Scientist: How does a nanobody hold a site made largely of loops and rich in acidic side chains, where water competes for every polar group? The target is a phage tail assembly protein from Psychromonas.

Target sequence: MVNKITKKVELIKPIDVEEGEPIKSVELREPRAGEMRGLSFTNIMQLDVDTMTVLIPRISDLTERQMLNLSPVNMTPLFTGVVGFFVHIDSPSE

Starting nanobody: QVQLQESGGGLVQAGGSLRLSCAASRSLPRKTTMNWYRQPPGMQRELVATIRSLGTTYYADSVKGRFTISRDRARNTVYLQMNSLKPEDTGVYYCNAVSYEYEYDPEPNYWGQGTQVTVSS

Colleague: Every structure and outcome here is computed rather than measured, with binding judged from predicted interfaces. Numbering runs sequentially along each chain, without an antibody scheme.

At the start, the binder's K31 in CDR1 and R52 and L54 in CDR2 gather around target D61. Its framework residues Y37 and L47, with Y58 and V98, meet the target loop from E19 to E21. In CDR3, Y100 rests on target T63, D105 forms a salt bridge with target R65, and E107 lies near the similarly charged target E18. Each candidate is made from the best design so far, the parent, and compared with it.

Scientist: Does T56N weaken or strengthen the binder's grip?

Colleague: It is predicted to weaken it greatly. T56 in CDR2 only grazes target E27, yet with asparagine the binder cannot be placed reliably. So faint a contact does not explain the loss; perhaps the branched threonine helps shape the loop.

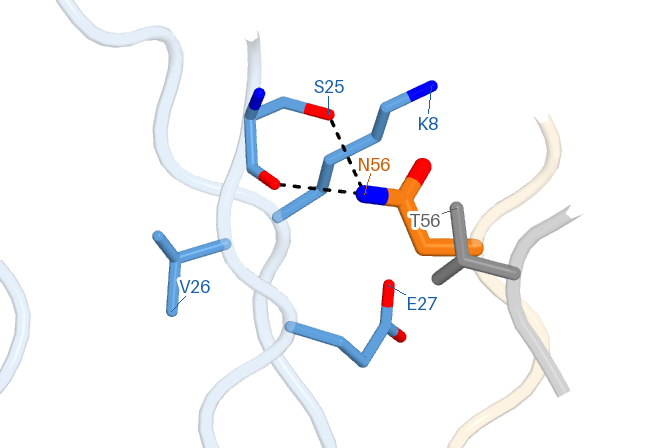
T56N is shown with the old side chain gray, the new one orange, and target K8, S25, V26 and E27 blue. The close-ups each come from a single predicted structure, whose polar contacts are dashed; the description keeps to bonds found in a majority of the models.

Scientist: Gain, loss or no change from K31M with Y104G?

Colleague: A large predicted loss. Binder K31 hydrogen-bonds to the target backbone at P57 and L62 and lies against D61, while Y104 in CDR3 has no lasting contact. The candidate has no dependable pose. Methionine cannot replace lysine's hydrogen bonds, but glycine may also loosen CDR3, so neither mutation can be blamed alone.

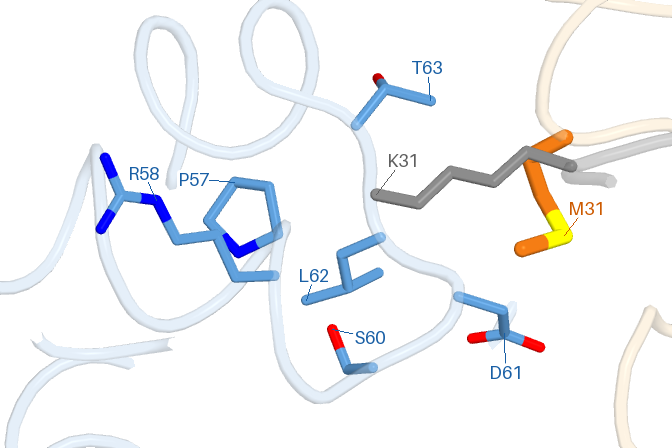
K31M is overlaid on the parent's pose near target P57, D61 and L62.

Scientist: So if I introduce R52A, does binding go down?

Colleague: Yes, predicted binding drops sharply. R52 forms a salt bridge with target D61, presses against it and I23, and hydrogen-bonds to the backbone of target S25. Alanine has neither the reach nor the charge, which probably explains why no convincing complex emerges.

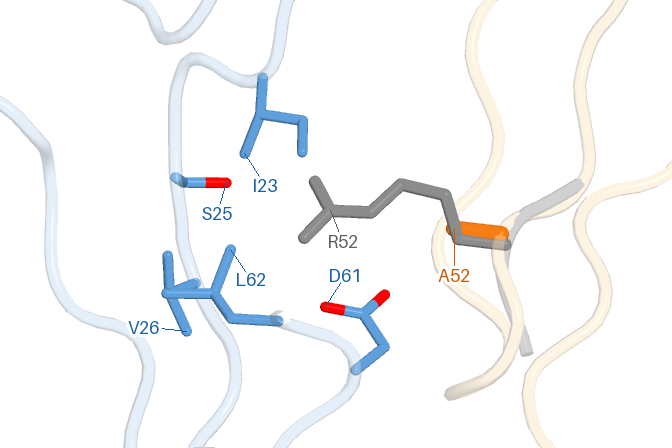
R52A is overlaid on the parent's pose near target I23, S25 and D61.

Scientist: Does L54Y make this a weaker binder?

Colleague: Yes, a much weaker one in the prediction. L54 nestles against target S60 and D61, whereas the tyrosine candidate has no trustworthy placement. Tyrosine adds both a ring and a hydroxyl, and this candidate alone cannot separate their effects.

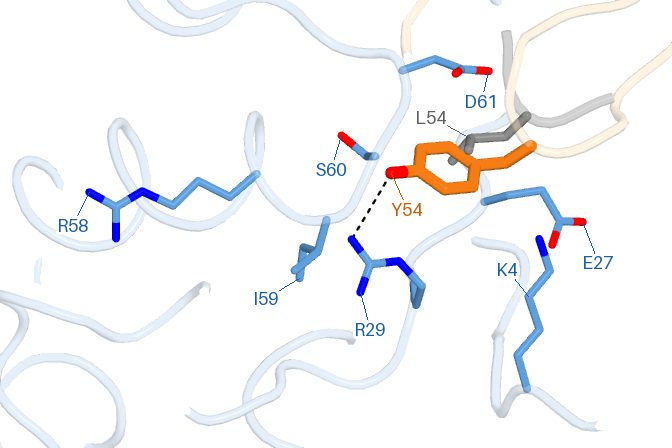
L54Y is shown with target E27, I59, S60 and D61.

Scientist: How does Y58E compare with the parent in affinity?

Colleague: It is predicted to fall far short. Y58 in CDR2 lies against target E21, and with glutamate the binding arrangement becomes uncertain. The mutation removes a broad ring and would put one acid beside another, so lost packing and repulsion are both plausible causes.

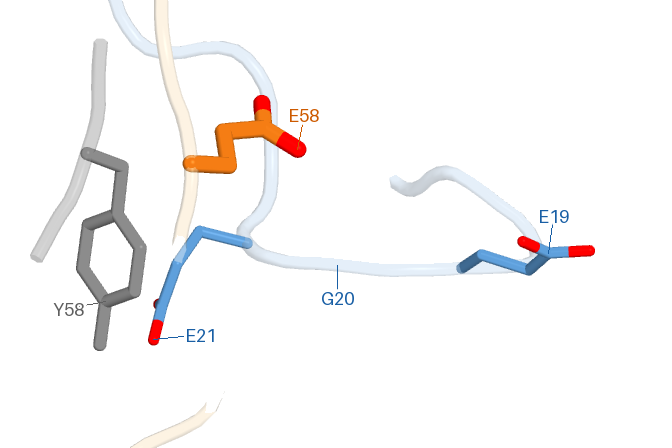
Y58E is shown with target E19, G20 and E21.

Scientist: Does Y102S loosen or tighten the grip?

Colleague: It tightens the predicted grip, and this candidate becomes the parent. Position 102 in CDR3 has no persistent target contact as tyrosine or serine, so direct contacts offer no explanation. A small polar residue may simply suit the loop better.

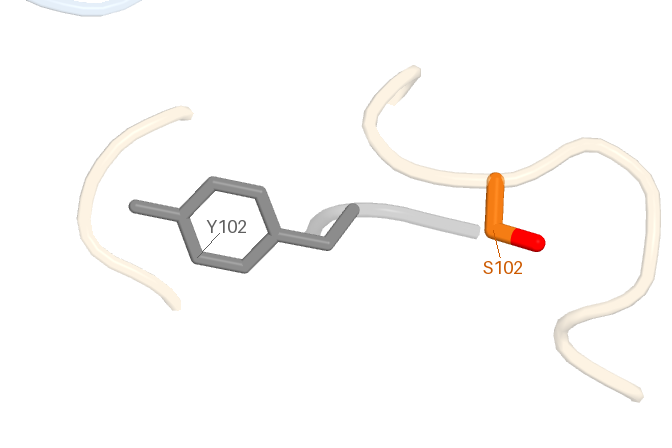
Y102S is shown with the earlier binder laid onto the new pose and no target residue close enough to draw.

Scientist: Gain, loss or no change from T50S with P108Y?

Colleague: A predicted gain, and both mutations carry forward. T50 in CDR2 brushes target G20 and E21, while serine keeps no regular contact. Position 108 in CDR3 has none before or after. Removing a methyl group or a rigid proline might let the loops settle differently, but the contacts reveal no cause, and neither mutation can take sole credit.

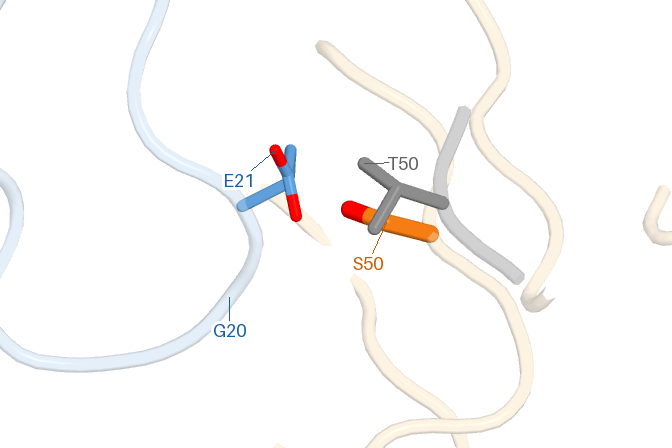
T50S is shown with target G20 and E21.

Scientist: If I introduce E103Y, does binding go down?

Colleague: Yes, it is predicted to drop, so the parent stays. E103 in CDR3 has no stable contact in this parent, while the tyrosine's backbone hydrogen-bonds to target R65. Elsewhere, binder K31 gains contact with target T63, and binder Y100 loses its contact with target V17. These exchanges do not clearly explain the drop, but they show that a new hydrogen bond need not improve a design.

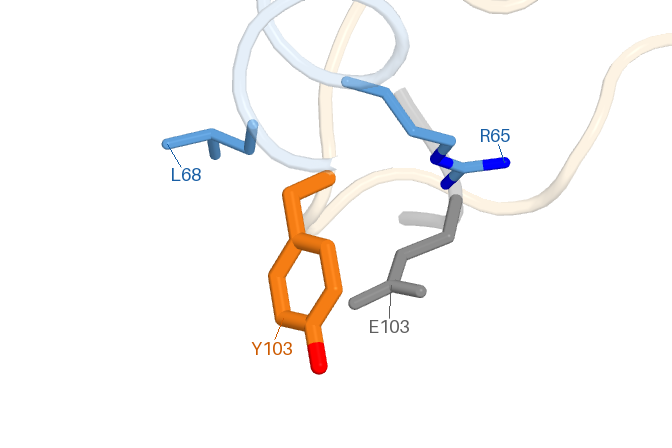
E103Y is shown near target R65 and L68, with the earlier binder laid onto the new pose.

Scientist: Do L54K and Y100L together make a weaker binder?

Colleague: Yes, it is modelled as far weaker, with no reliable pose. In the parent, L54 touches target S60 and D61. Binder Y100 leans on target V17, hydrogen-bonds to the backbone of target E19, and bonds through its own backbone to target T63. Lysine puts a charge in place of a nonpolar side chain, and leucine removes the ring and hydroxyl. Either could be responsible.

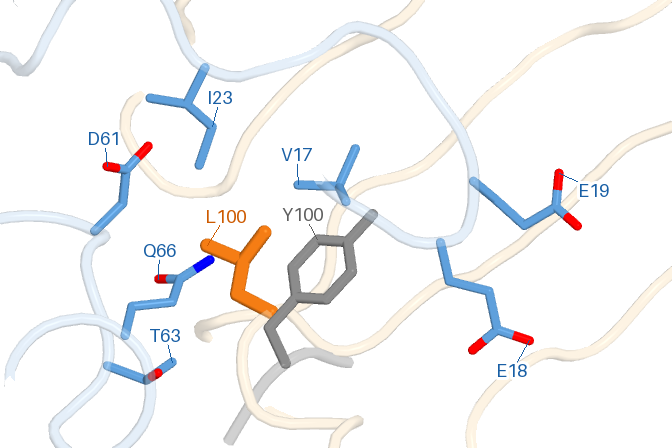
Y100L is overlaid on the parent's pose near target V17, E19 and T63.

Scientist: How does Y58E with V98R compare with the parent?

Colleague: Its computed affinity falls far short. Binder Y58 and V98, the latter in CDR3, rest against target E21 and E19 respectively, and the candidate finds no credible placement. Arginine might seem a natural partner for that acidic loop, but it fails to rescue Y58E. Since Y58E is already damaging alone, the effect of V98R itself is unknown.

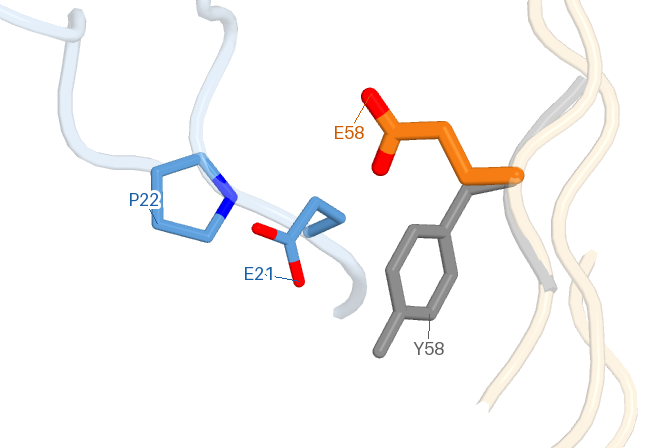
Y58E is overlaid on the parent's pose near target E21 and P22.

Scientist: Does T56Y with Y58N weaken or strengthen the grip?

Colleague: It weakens the predicted grip severely. The parent's T56 skims target E27 and its Y58 meets target E21, but the candidate's contacts cannot be assigned with confidence. A ring at 56 apparently does not make up for losing the one at 58, though either mutation could do harm.

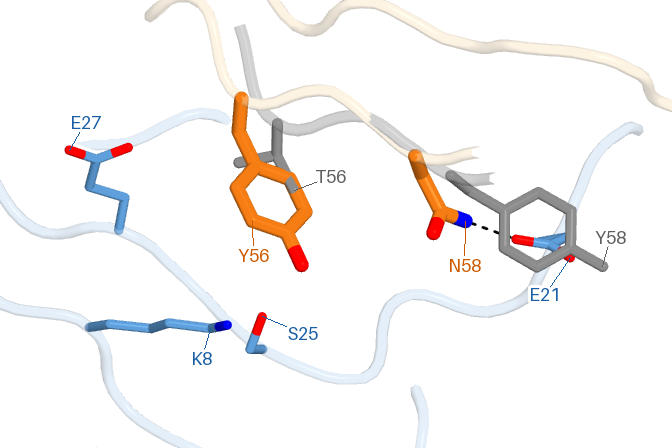
T56Y and Y58N are shown with target K8, E21, S25 and E27.

Scientist: Gain, loss or no change from R52Q?

Colleague: A large computed loss, leaving the pose unresolved. Glutamine can donate hydrogen bonds, but it is neutral and shorter than arginine. It cannot form the salt bridge with target D61 and may not reach target I23 or the S25 backbone. Together with R52A, this suggests that the position needs charge and length, beyond mere polarity.

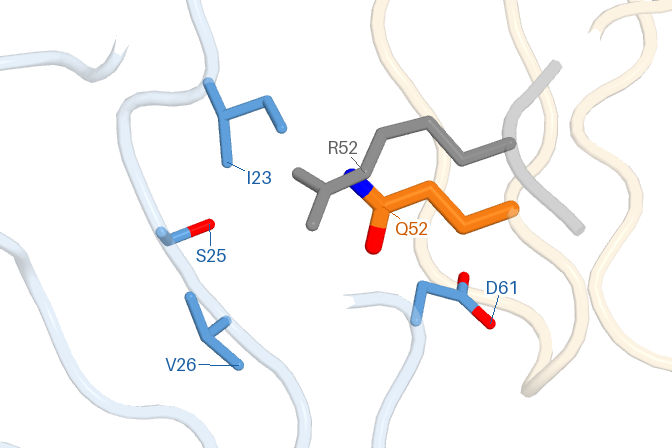
R52Q is shown with target I23, S25, V26 and D61.

Scientist: So with L54Q, does binding go down?

Colleague: Yes, it is expected to fall steeply. Leucine sits against target S60 and D61, while glutamine yields no well-defined complex. The two are broadly similar in size, so polarity is the likelier problem: an amide is costly to strip of water unless it finds new partners.

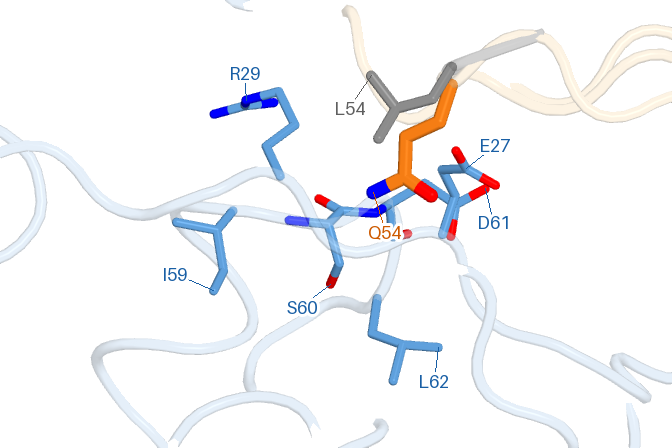
L54Q is overlaid on the parent's pose near target E27, S60 and D61.

Scientist: Does L54F make this a weaker binder?

Colleague: No, predicted binding is about the same, and the parent keeps leucine. Phenylalanine retains the contacts with target S60 and D61 and extends to E27 and I59, while binder N96 loses contact with target E19. A ring evidently fits, which points to the hydroxyl as tyrosine's problem. A preference for nonpolar side chains fits every candidate at this position.

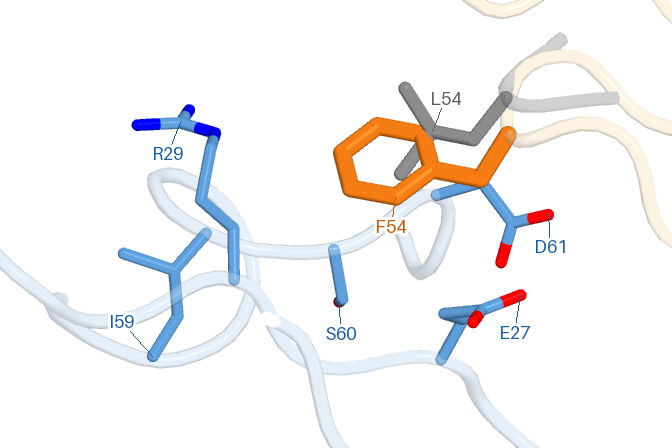
L54F is shown with target E27, I59, S60 and D61.

Scientist: How does E107P compare with the parent in affinity?

Colleague: It is predicted to outperform it by a wide margin and becomes the new parent. Neither the parent's glutamate nor the proline holds a consistent target contact at this CDR3 position, but the interface shifts elsewhere. Binder Y100 leaves target V17, settles against T63 and hydrogen-bonds to Q66. Binder L54 loses contact with target D61, as does binder N96 with target E19, and binder R30 approaches the similarly charged target R29. Proline may steady a useful loop shape, and shedding a negative charge may help near an acidic surface, but both are inferences.

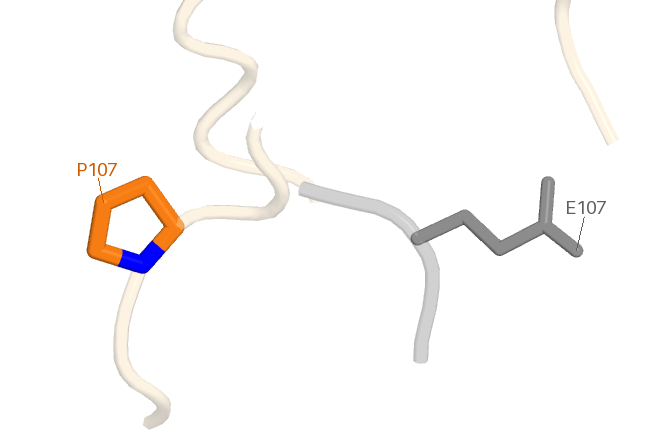
E107P is shown with the earlier binder laid onto the new pose and no target residue close enough to draw.

Scientist: Does Y58S weaken or strengthen the grip?

Colleague: It weakens the modelled grip, so tyrosine stays. Serine replaces the ring's packing against target E21 with a hydrogen bond. Binder T56 also gains a hydrogen bond to target E27, and binder P107 meets target E18. The ring's broad surface seems to be worth more than these additions.

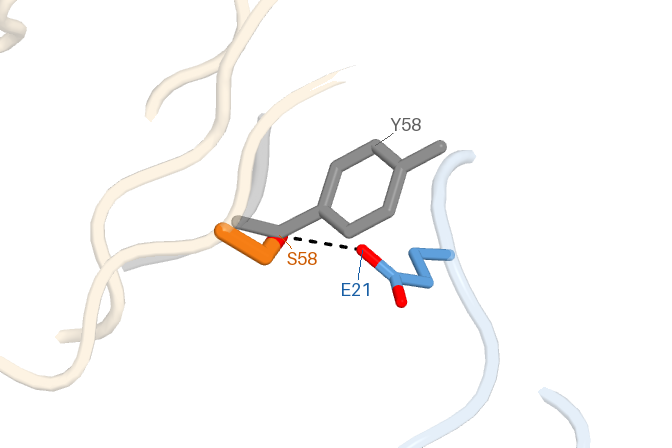
Y58S is shown with target E21.

Scientist: Which design is best overall?

Colleague: The one carrying T50S, Y102S, E107P and P108Y. It is predicted to bind far better than the starting design, with a confidently modelled interface.

Its sequence: QVQLQESGGGLVQAGGSLRLSCAASRSLPRKTTMNWYRQPPGMQRELVASIRSLGTTYYADSVKGRFTISRDRARNTVYLQMNSLKPEDTGVYYCNAVSYESEYDPPYNYWGQGTQVTVSS

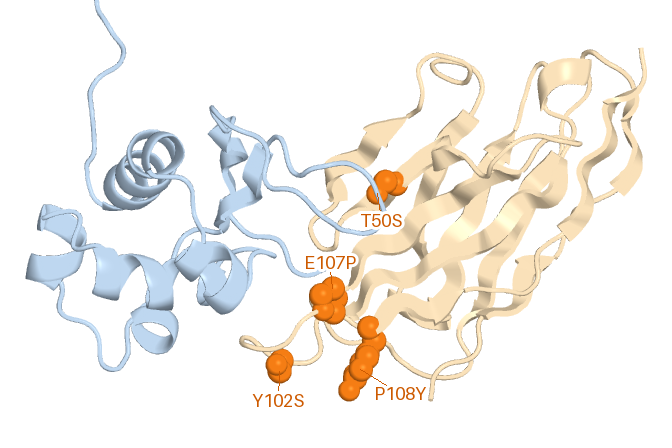
The whole final complex is shown with the target pale blue, the binder pale orange and the mutated side chains as orange spheres.

Scientist: What does this target want from a binder?

Colleague: The predictions favor long, positive side chains around target D61: R52 for the salt bridge and the bond to the target's S25 backbone, and probably K31 for the target backbone at P57 and L62. They favor nonpolar leucine or phenylalanine at binder position 54, threonine at 56, and tyrosine at 58 against target E21. The binder's Y37, L47, N109 and W111 also hold the target loop from E19 to E21, while its Y100, E103, Y104 and P106 cover target T63 to Q66, though most of these are not tested individually.

The predictions argue against shortening and neutralizing R52, placing polar groups at 54, or trading the ring at 58 for an acid or a small polar residue. They favor keeping those anchors and adjusting loop positions with little direct contact, most clearly with proline at 107.